Student: The target is a pyridoxamine 5'-phosphate oxidase-like domain-containing protein from Eggerthellales.

Target sequence: MEPKEQLAEVMKNTSLIALASSVEDLPNVRILDIFFDEKQNVVVFPTSALSLKVKEFEANDTVAFTTIPQGPGPVVRVQNATVSKSDWSIDEIKDTLIAHRPGFEMMLKGFGENVVVYEVSFTKALIAEKGQKTIVEL

Starting minibinder: GEEEEEMMIQALKELREVVEERYNDPKSIEDDIYTPEDIKEIMKEAGSPAARFFLRHATEDQIDIIVRFAQ

Predicted structure:
Amino acid sequence: MEPKEQLAEVMKNTSLIALASSVEDLPNVRILDIFFDEKQNVVVFPTSALSLKVKEFEANDTVAFTTIPQGPGPVVRVQNATVSKSDWSIDEIKDTLIAHRPGFEMMLKGFGENVVVYEVSFTKALIAEKGQKTIVEL
Amino acid sequence: GEEEEEMMIQALKELREVVEERYNDPKSIEDDIYTPEDIKEIMKEAGSPAARFFLRHATEDQIDIIVRFAQ
């Protein structure tokens, strides 16, 4: 399996990541509900524009993340990623979000204009599965 | 059904208003962490038909998504 295909396989089966941010050397970490866009190789997540994480991303767009493995399952780690506001409108992406996580529908409809969508892009990822390590260059 | 979905959406609109008030309040900015208990207390305080419906019917998974979305 090609490294990019291996990355997409792990990420398409991932609904949660732990994402680390920092502002002036003060780190913070959160669990996020996400989906992976295989065409662009980016992580996508909707969130509240009225949240501390949005202020953090505006101050420092460098982030890192890990998937959360289930038992011996695969893990993806990314150390140097960029978080940015998505160019997709909510209307353009909502059906995709809901298909990946039905629970997003109520949040999109309830929070409405206060929903913002972010993308996490990266050029390198580490995949670990069953003692095998793969570096994916994008 | 559709009526139940509309009640959940209305409860979330009411929650959004509280979140916005806290975000805009200088005294509240340092309390940006929401817990499942905070969500439930907000709904109890609101006391609306939609908020009461939420308290009876929202699943743990739905509340967890709301928490992760808001903090």

Tutor: Nothing here is measured in a lab: every structure and every effect is a computational prediction.

Student: What does Asp61→Glu in the binder do in the first round?

Tutor: It is predicted to be harmless, with no gain. Asp61, on helix 4, only grazes the target's Arg101, while the longer glutamate forms a salt bridge with it. Perhaps surrounding water makes that pairing worth little. The starting sequence remains the working design, on which each mutation is made until a variant improves on it.

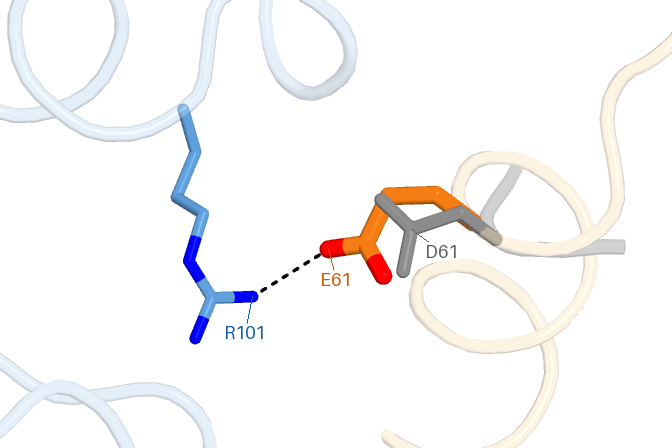
Asp61→Glu beside target Arg101, with the old side chain in gray, the new one in orange and the target in blue. Dashes in these pictures mark polar contacts in a single prediction; the text goes by what most predictions agree on, which may be fewer bonds.

Student: What about Ile66→Leu, on the same helix?

Tutor: The modelled interaction is about as strong as before, so isoleucine stays. Ile66 rests against target Met106 and Met107, whereas leucine keeps only Met107. The binder's Glu5 and Ile9 pick up Met106 and its Leu12 loses Met107, so the packing seems merely redistributed.

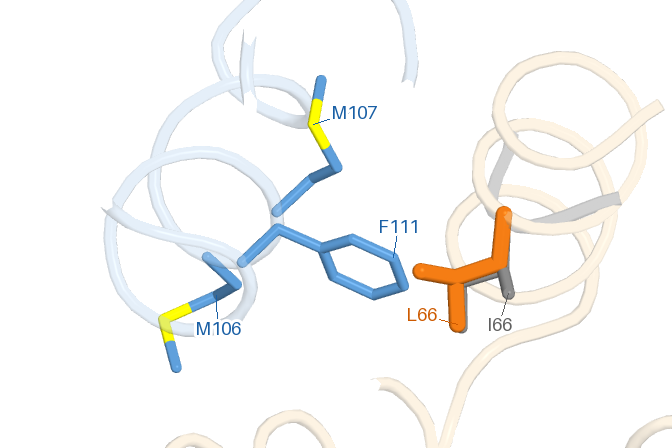
Ile66→Leu with target Met106, Met107 and Phe111.

Student: And Tyr23→Phe/Arg68→Lys together?

Tutor: The pair is computed to be neutral and is not kept. On helix 1, phenylalanine retains tyrosine's contacts with target Leu50 and Lys55 and adds Ser51. On helix 4, lysine still meets target Ile31 and Asp33, but lacks arginine's contact with Leu16 and its salt bridge to Asp33. That bridge appears dispensable, at least in this combination.

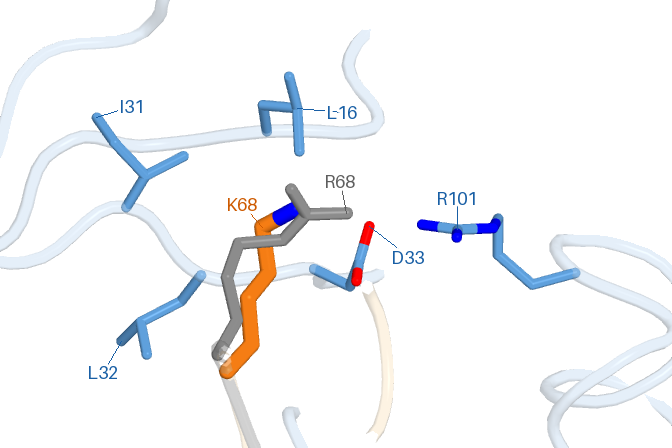
Arg68→Lys among target Leu16, Ile31, Asp33 and Arg101.

Student: How does Arg16→Lys fare?

Tutor: The calculation has no real preference, and arginine stays. From helix 1, Arg16 lies against target Phe111 and Asn114 and hydrogen-bonds to the backbone of Gly110. Lysine preserves the positive charge but only the Phe111 contact, suggesting that the others contribute little.

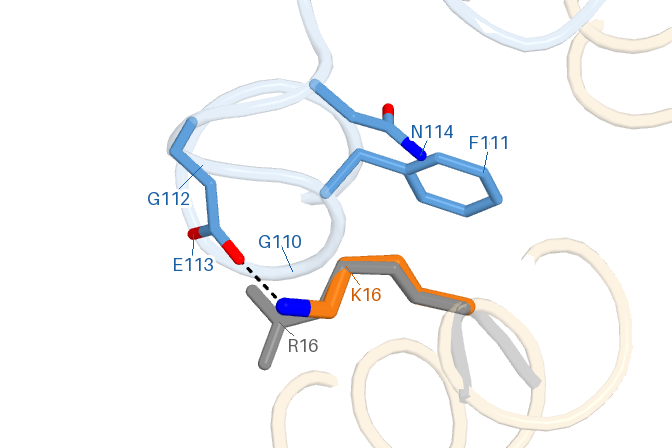
Arg16→Lys beside the target stretch from Gly110 to Asn114.

Student: What happens with Ile29→Trp?

Tutor: It is predicted to be harmless, but earns no place in the working design. Neither side chain makes lasting contact with the target from this binder loop, so the large ring presumably has nothing to bury itself against.

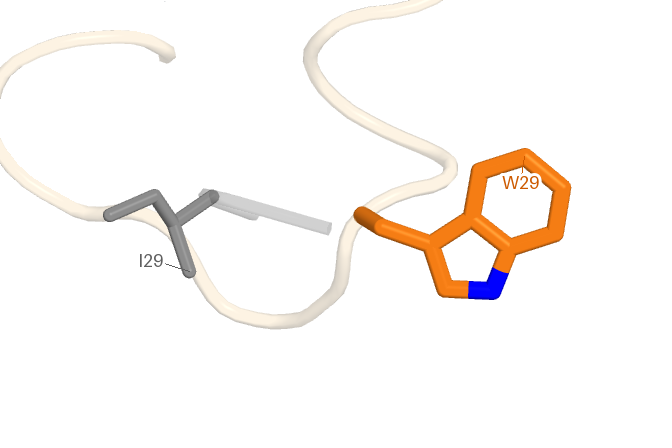
Ile29→Trp, with the old binder laid onto the new pose and no target residue near enough to draw.

Student: What about Gln62→His/Phe69→Trp, both on helix 4?

Tutor: Together they leave the modelled interaction much the same, and neither is kept. Gln62 touches target Met106, while histidine only brushes Gly103. Phe69 nestles among target Pro46, Thr47, Ser48, Met107, Phe111 and Val115, with its backbone hydrogen-bonded to Thr47, Ser48 and Lys53. Tryptophan preserves most of this, losing Pro46 and the Ser48 bond but adding a bond to the backbone of Thr47. The pocket seems to accept either aromatic.

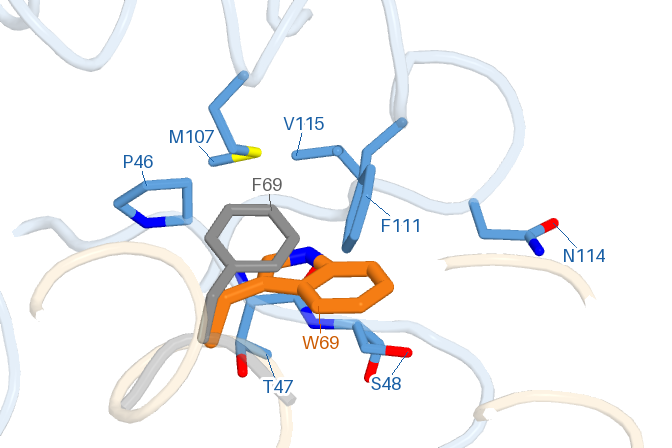
Phe69→Trp among target Pro46, Thr47, Ser48, Met107, Phe111 and Val115.

Student: And Leu12→Arg/Ile65→Thr?

Tutor: This round is computed to be neutral, so the working design stands. On helix 1, arginine touches target Met106 and Met107 as leucine does, plausibly through the nonpolar stem of its side chain. On helix 4, threonine meets target Met107 where isoleucine meets Gly103.

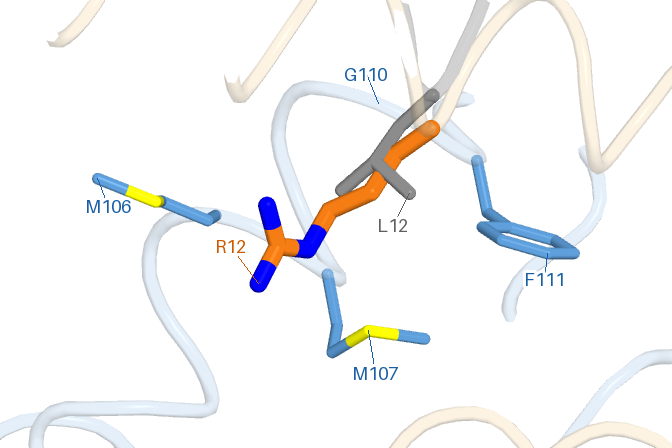
Leu12→Arg facing target Met106, Met107, Gly110 and Phe111.

Student: What comes of Glu5→Tyr/Gln62→Ile?

Tutor: No appreciable change is predicted, and both are left behind. Glu5, on helix 1, forms a salt bridge with target Lys109 but sits near the similarly charged Glu105. Tyrosine replaces that mix of attraction and repulsion with a hydrogen bond to Lys109 and packing against Lys109 and Met106. Binder position 62 trades target Met106 for Gly103 and Met107.

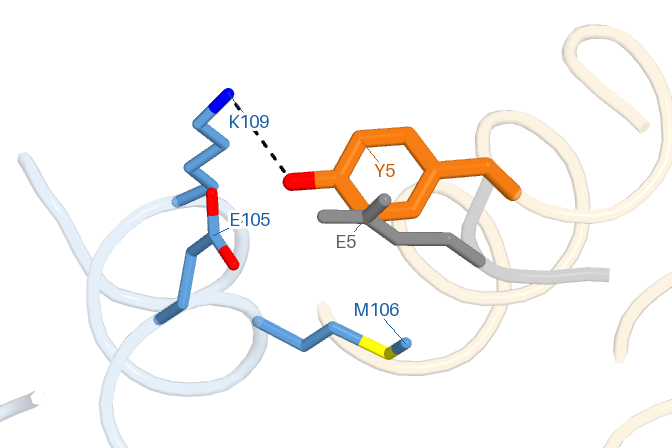
Glu5→Tyr near target Glu105, Met106 and Lys109.

Student: How about Leu15→Asn/Glu20→Asp, both on helix 1?

Tutor: The pair is predicted to be very harmful and is dropped. Beforehand, Leu15 just skims target Phe111 and Glu20 leans on target Leu50. The variant cannot be placed reliably on the target, so its contacts are unknown. Asparagine and aspartate both suit helices less well than the residues they replace, and losing leucine could loosen the binder's core. Helix 1 may therefore be destabilized, though neither mutation can be blamed separately.

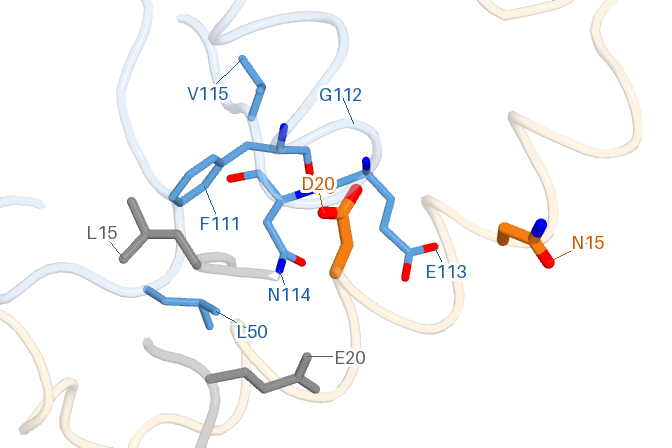
Leu15→Asn/Glu20→Asp laid onto the earlier design's pose, with target Leu50, Phe111 and Asn114.

Student: What does Tyr23→Ala do?

Tutor: Removing the ring is predicted to be harmless, though tyrosine is retained. Alanine still touches target Leu50, and a hydrogen bond from its backbone replaces tyrosine's packing against Lys55. The ring apparently carries little of the interaction.

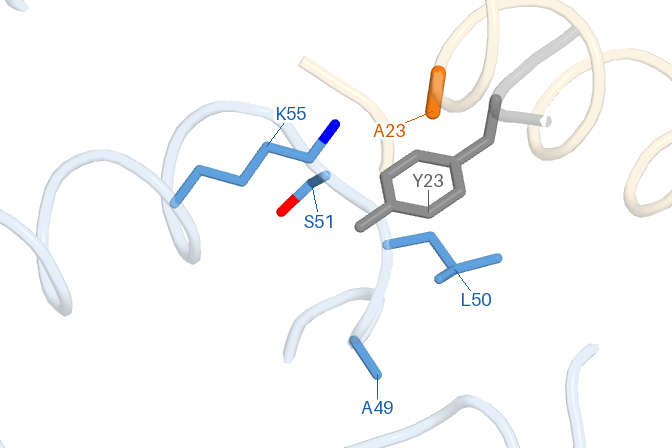
Tyr23→Ala beside target Ala49, Leu50, Ser51 and Lys55.

Student: And Ile9→Glu, also on helix 1?

Tutor: It is neither favored nor disfavored by the calculation, so Ile9 stays. Both side chains lie against target Lys109, and glutamate forms no salt bridge with it. Placing opposite charges close together does not guarantee that they pair.

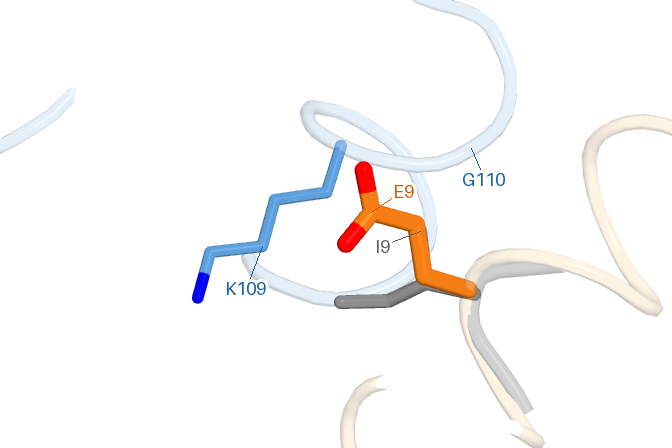
Ile9→Glu next to target Lys109 and Gly110.

Student: What about Tyr23→His?

Tutor: The modelled interaction holds level, and the working design is unchanged. Histidine keeps target Leu50, adds Ser51 and, like alanine, bonds to Lys55 through its backbone instead of packing against it. This fits a permissive position.

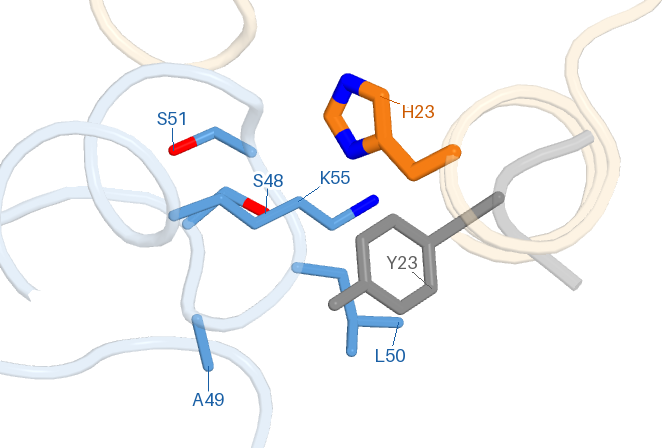
Tyr23→His with target Leu50, Ser51 and Lys55.

Student: How does Ile9→Val/Tyr23→Ile turn out?

Tutor: It is computed to be neutral and is not carried forward. The shorter valine still reaches target Lys109, while Ile23 keeps target Leu50 and exchanges Lys55 for Ser51. Every side chain tried at binder position 23 touches Leu50, which may be all that is needed there.

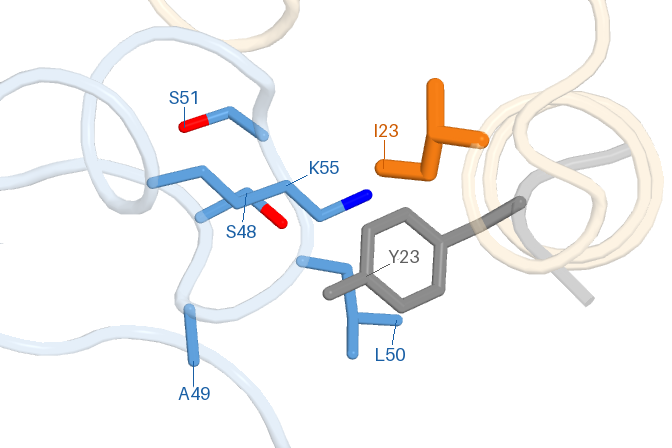
Tyr23→Ile with target Leu50, Ser51 and Lys55.

Student: What happens with Leu12→Ile?

Tutor: The modelled interaction gets stronger, and this becomes the working design. Leucine touches target Met106 and Met107, whereas isoleucine also reaches Gly110 and Phe111. The two are equal in size, but isoleucine branches nearer the backbone, which seems to fit this nonpolar face of the target helix, where glycine leaves room for a close approach. Elsewhere, binder Val19 gains target Leu50, and binder Glu5 loses its salt bridge to Lys109.

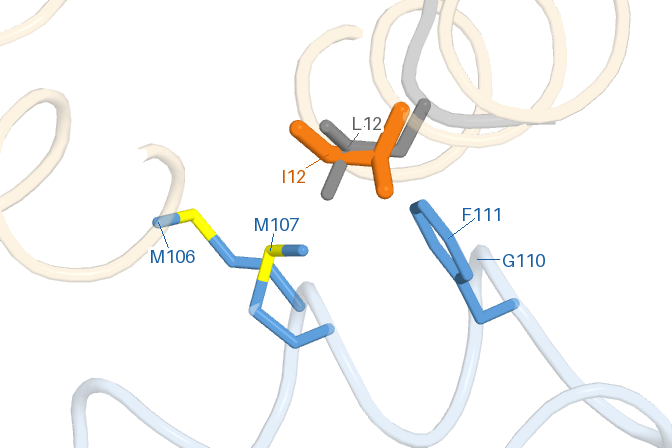
Leu12→Ile facing target Met106, Met107, Gly110 and Phe111.

Student: And Asp25→Asn/Asp32→Leu, both at loop positions?

Tutor: The pair is predicted to be helpful, and both join Ile12 in the working design. Position 25 has no persistent target contact before or after. Leu32 touches target Leu52, as aspartate does, and binder Ile29 now joins it there. Leucine is a more natural partner for that greasy side chain than a carboxylate, which is costly to pull out of water. That could explain the gain, but neither mutation is tested alone.

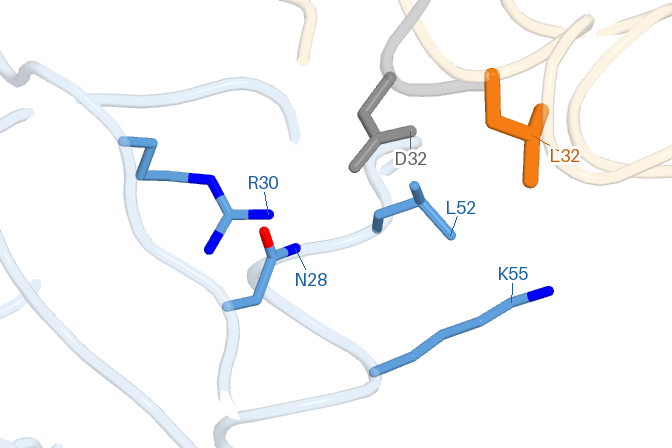
Asp32→Leu near target Asn28, Arg30, Leu52 and Lys55.

Student: What does Ile12→Leu do in this setting?

Tutor: The reversal is computed to be unfavorable, so Ile12 stays. Leucine keeps target Met106 and Met107 but gives up Gly110 and Phe111, and binder Leu32 slips off target Leu52. The binder's Arg16 and Gln71 regain hydrogen bonds to target Gly110 and Lys53, respectively, but these apparently cannot make up for the lost packing.

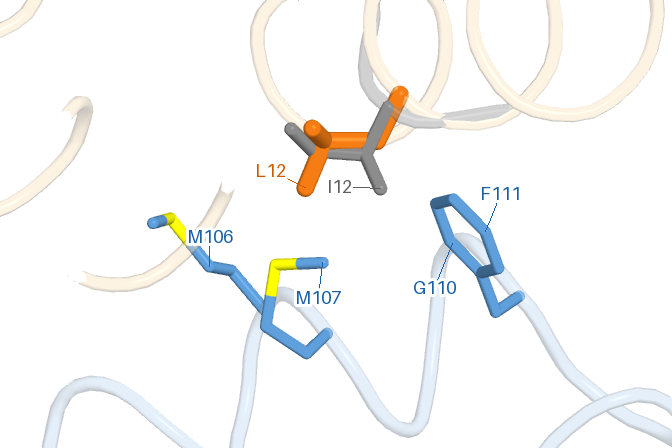
Ile12→Leu facing target Met106, Met107, Gly110 and Phe111.

Student: What about Ile12→Leu/Ile65→Met?

Tutor: The modelled interaction gets weaker, and neither is adopted. Where Ile65 touches only target Gly103, the long, flexible methionine also reaches Asp33, Phe104 and Met107. Leu12 holds on to target Gly110 this time but still misses Phe111. Since leucine alone is disfavored, methionine need not be at fault, but its extra contacts do not rescue the pair.

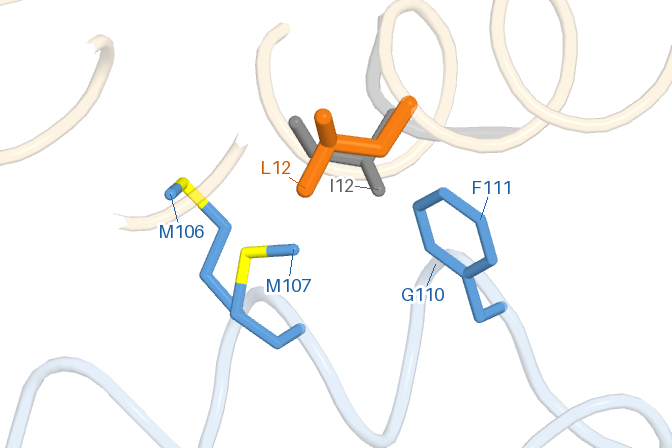
Ile12→Leu in the paired variant, with target Met106, Met107, Gly110 and Phe111.

Student: How does Gln62→Val fare?

Tutor: It is strongly disfavored by the calculation, so glutamine stays. Both residues touch target Met106. The binder's Ile66 loses Met106 and its Val19 loses Leu50, but other contacts appear, including a salt bridge from binder Asp61 to target Arg101. These shifts do not explain so large a drop. Nor is branching near the backbone a sufficient reason, since isoleucine shares it and is tolerated here in an earlier pair.

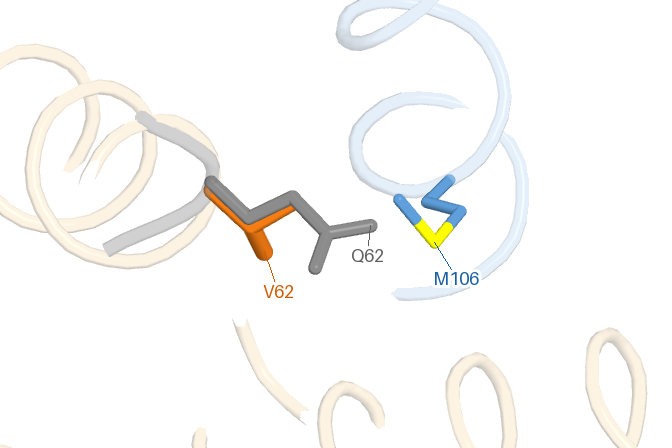
Gln62→Val beside target Met106.

Student: And Glu5→Lys/Gln71→Asn?

Tutor: This pair is computed to be favorable, and both enter the working design. Glu5 by now has no stable target contact, while lysine lies against target Glu105 and forms a salt bridge with it. At the binder's tail, Gln71 only brushes target Arg30 and Ser51 through Lys53, whereas Asn71 hydrogen-bonds to Arg30 through its backbone. Binder Arg16 also gains a hydrogen bond to target Asn114. Better charge matching and a steadier tail are both plausible causes, and this round cannot separate them.

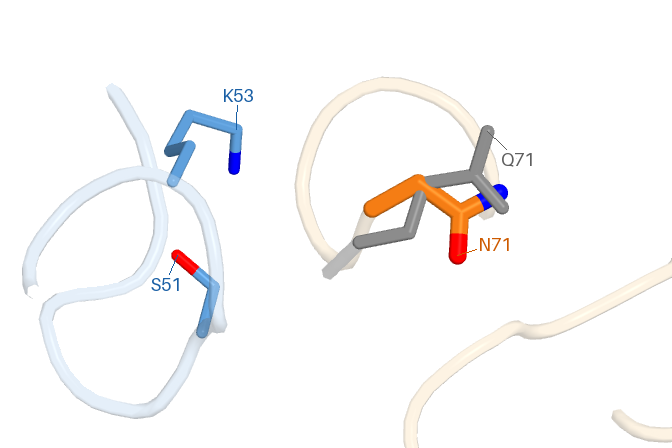
Gln71→Asn near target Ser51 and Lys53.

Student: Which design comes out best overall?

Tutor: The one carrying Glu5→Lys/Leu12→Ile/Asp25→Asn/Asp32→Leu/Gln71→Asn. Its modelled interaction is far stronger than the starting design's, and its interface is predicted with confidence.

Final sequence: GEEEKEMMIQAIKELREVVEERYNNPKSIEDLIYTPEDIKEIMKEAGSPAARFFLRHATEDQIDIIVRFAN

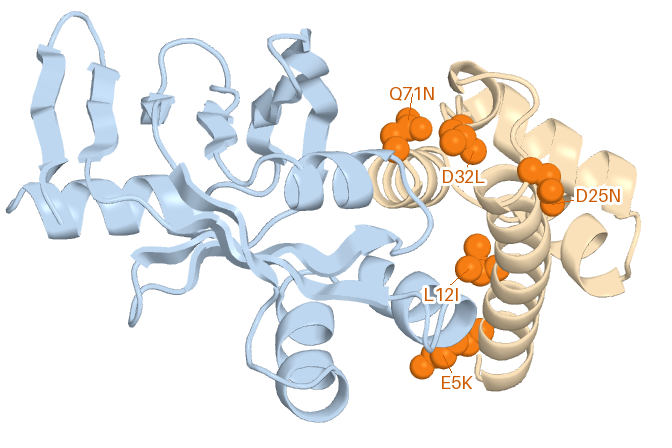
The whole final complex, with the target in pale blue, the binder in pale orange and the side chains that differ from the start as orange spheres.

Student: So what does this target want from a binder?

Tutor: The predictions favor well-fitted nonpolar packing against the target helix bearing Met106, Met107, Gly110 and Phe111. Isoleucine at binder position 12 has the clearest support, with a nonpolar residue at 66 alongside it. An aromatic at binder position 69 fills the neighboring pocket and bonds through its backbone to the target strand at Thr47, although no nonaromatic replacement is tested.

On the evidence of paired mutations, the predictions also favor binder Leu32 against target Leu52, accompanied by Asn25, and binder Lys5 opposite target Glu105, accompanied by Asn71 near target Arg30. Binder positions 9 and 23 accept varied side chains, and lysine can stand in for arginine at 16 or 68.

They argue against leucine at binder position 12, valine at 62, and Asn15 combined with Asp20. Nor do they reward every added contact: a salt bridge from position 61 brings no predicted gain, while a small change of shape at position 12 does.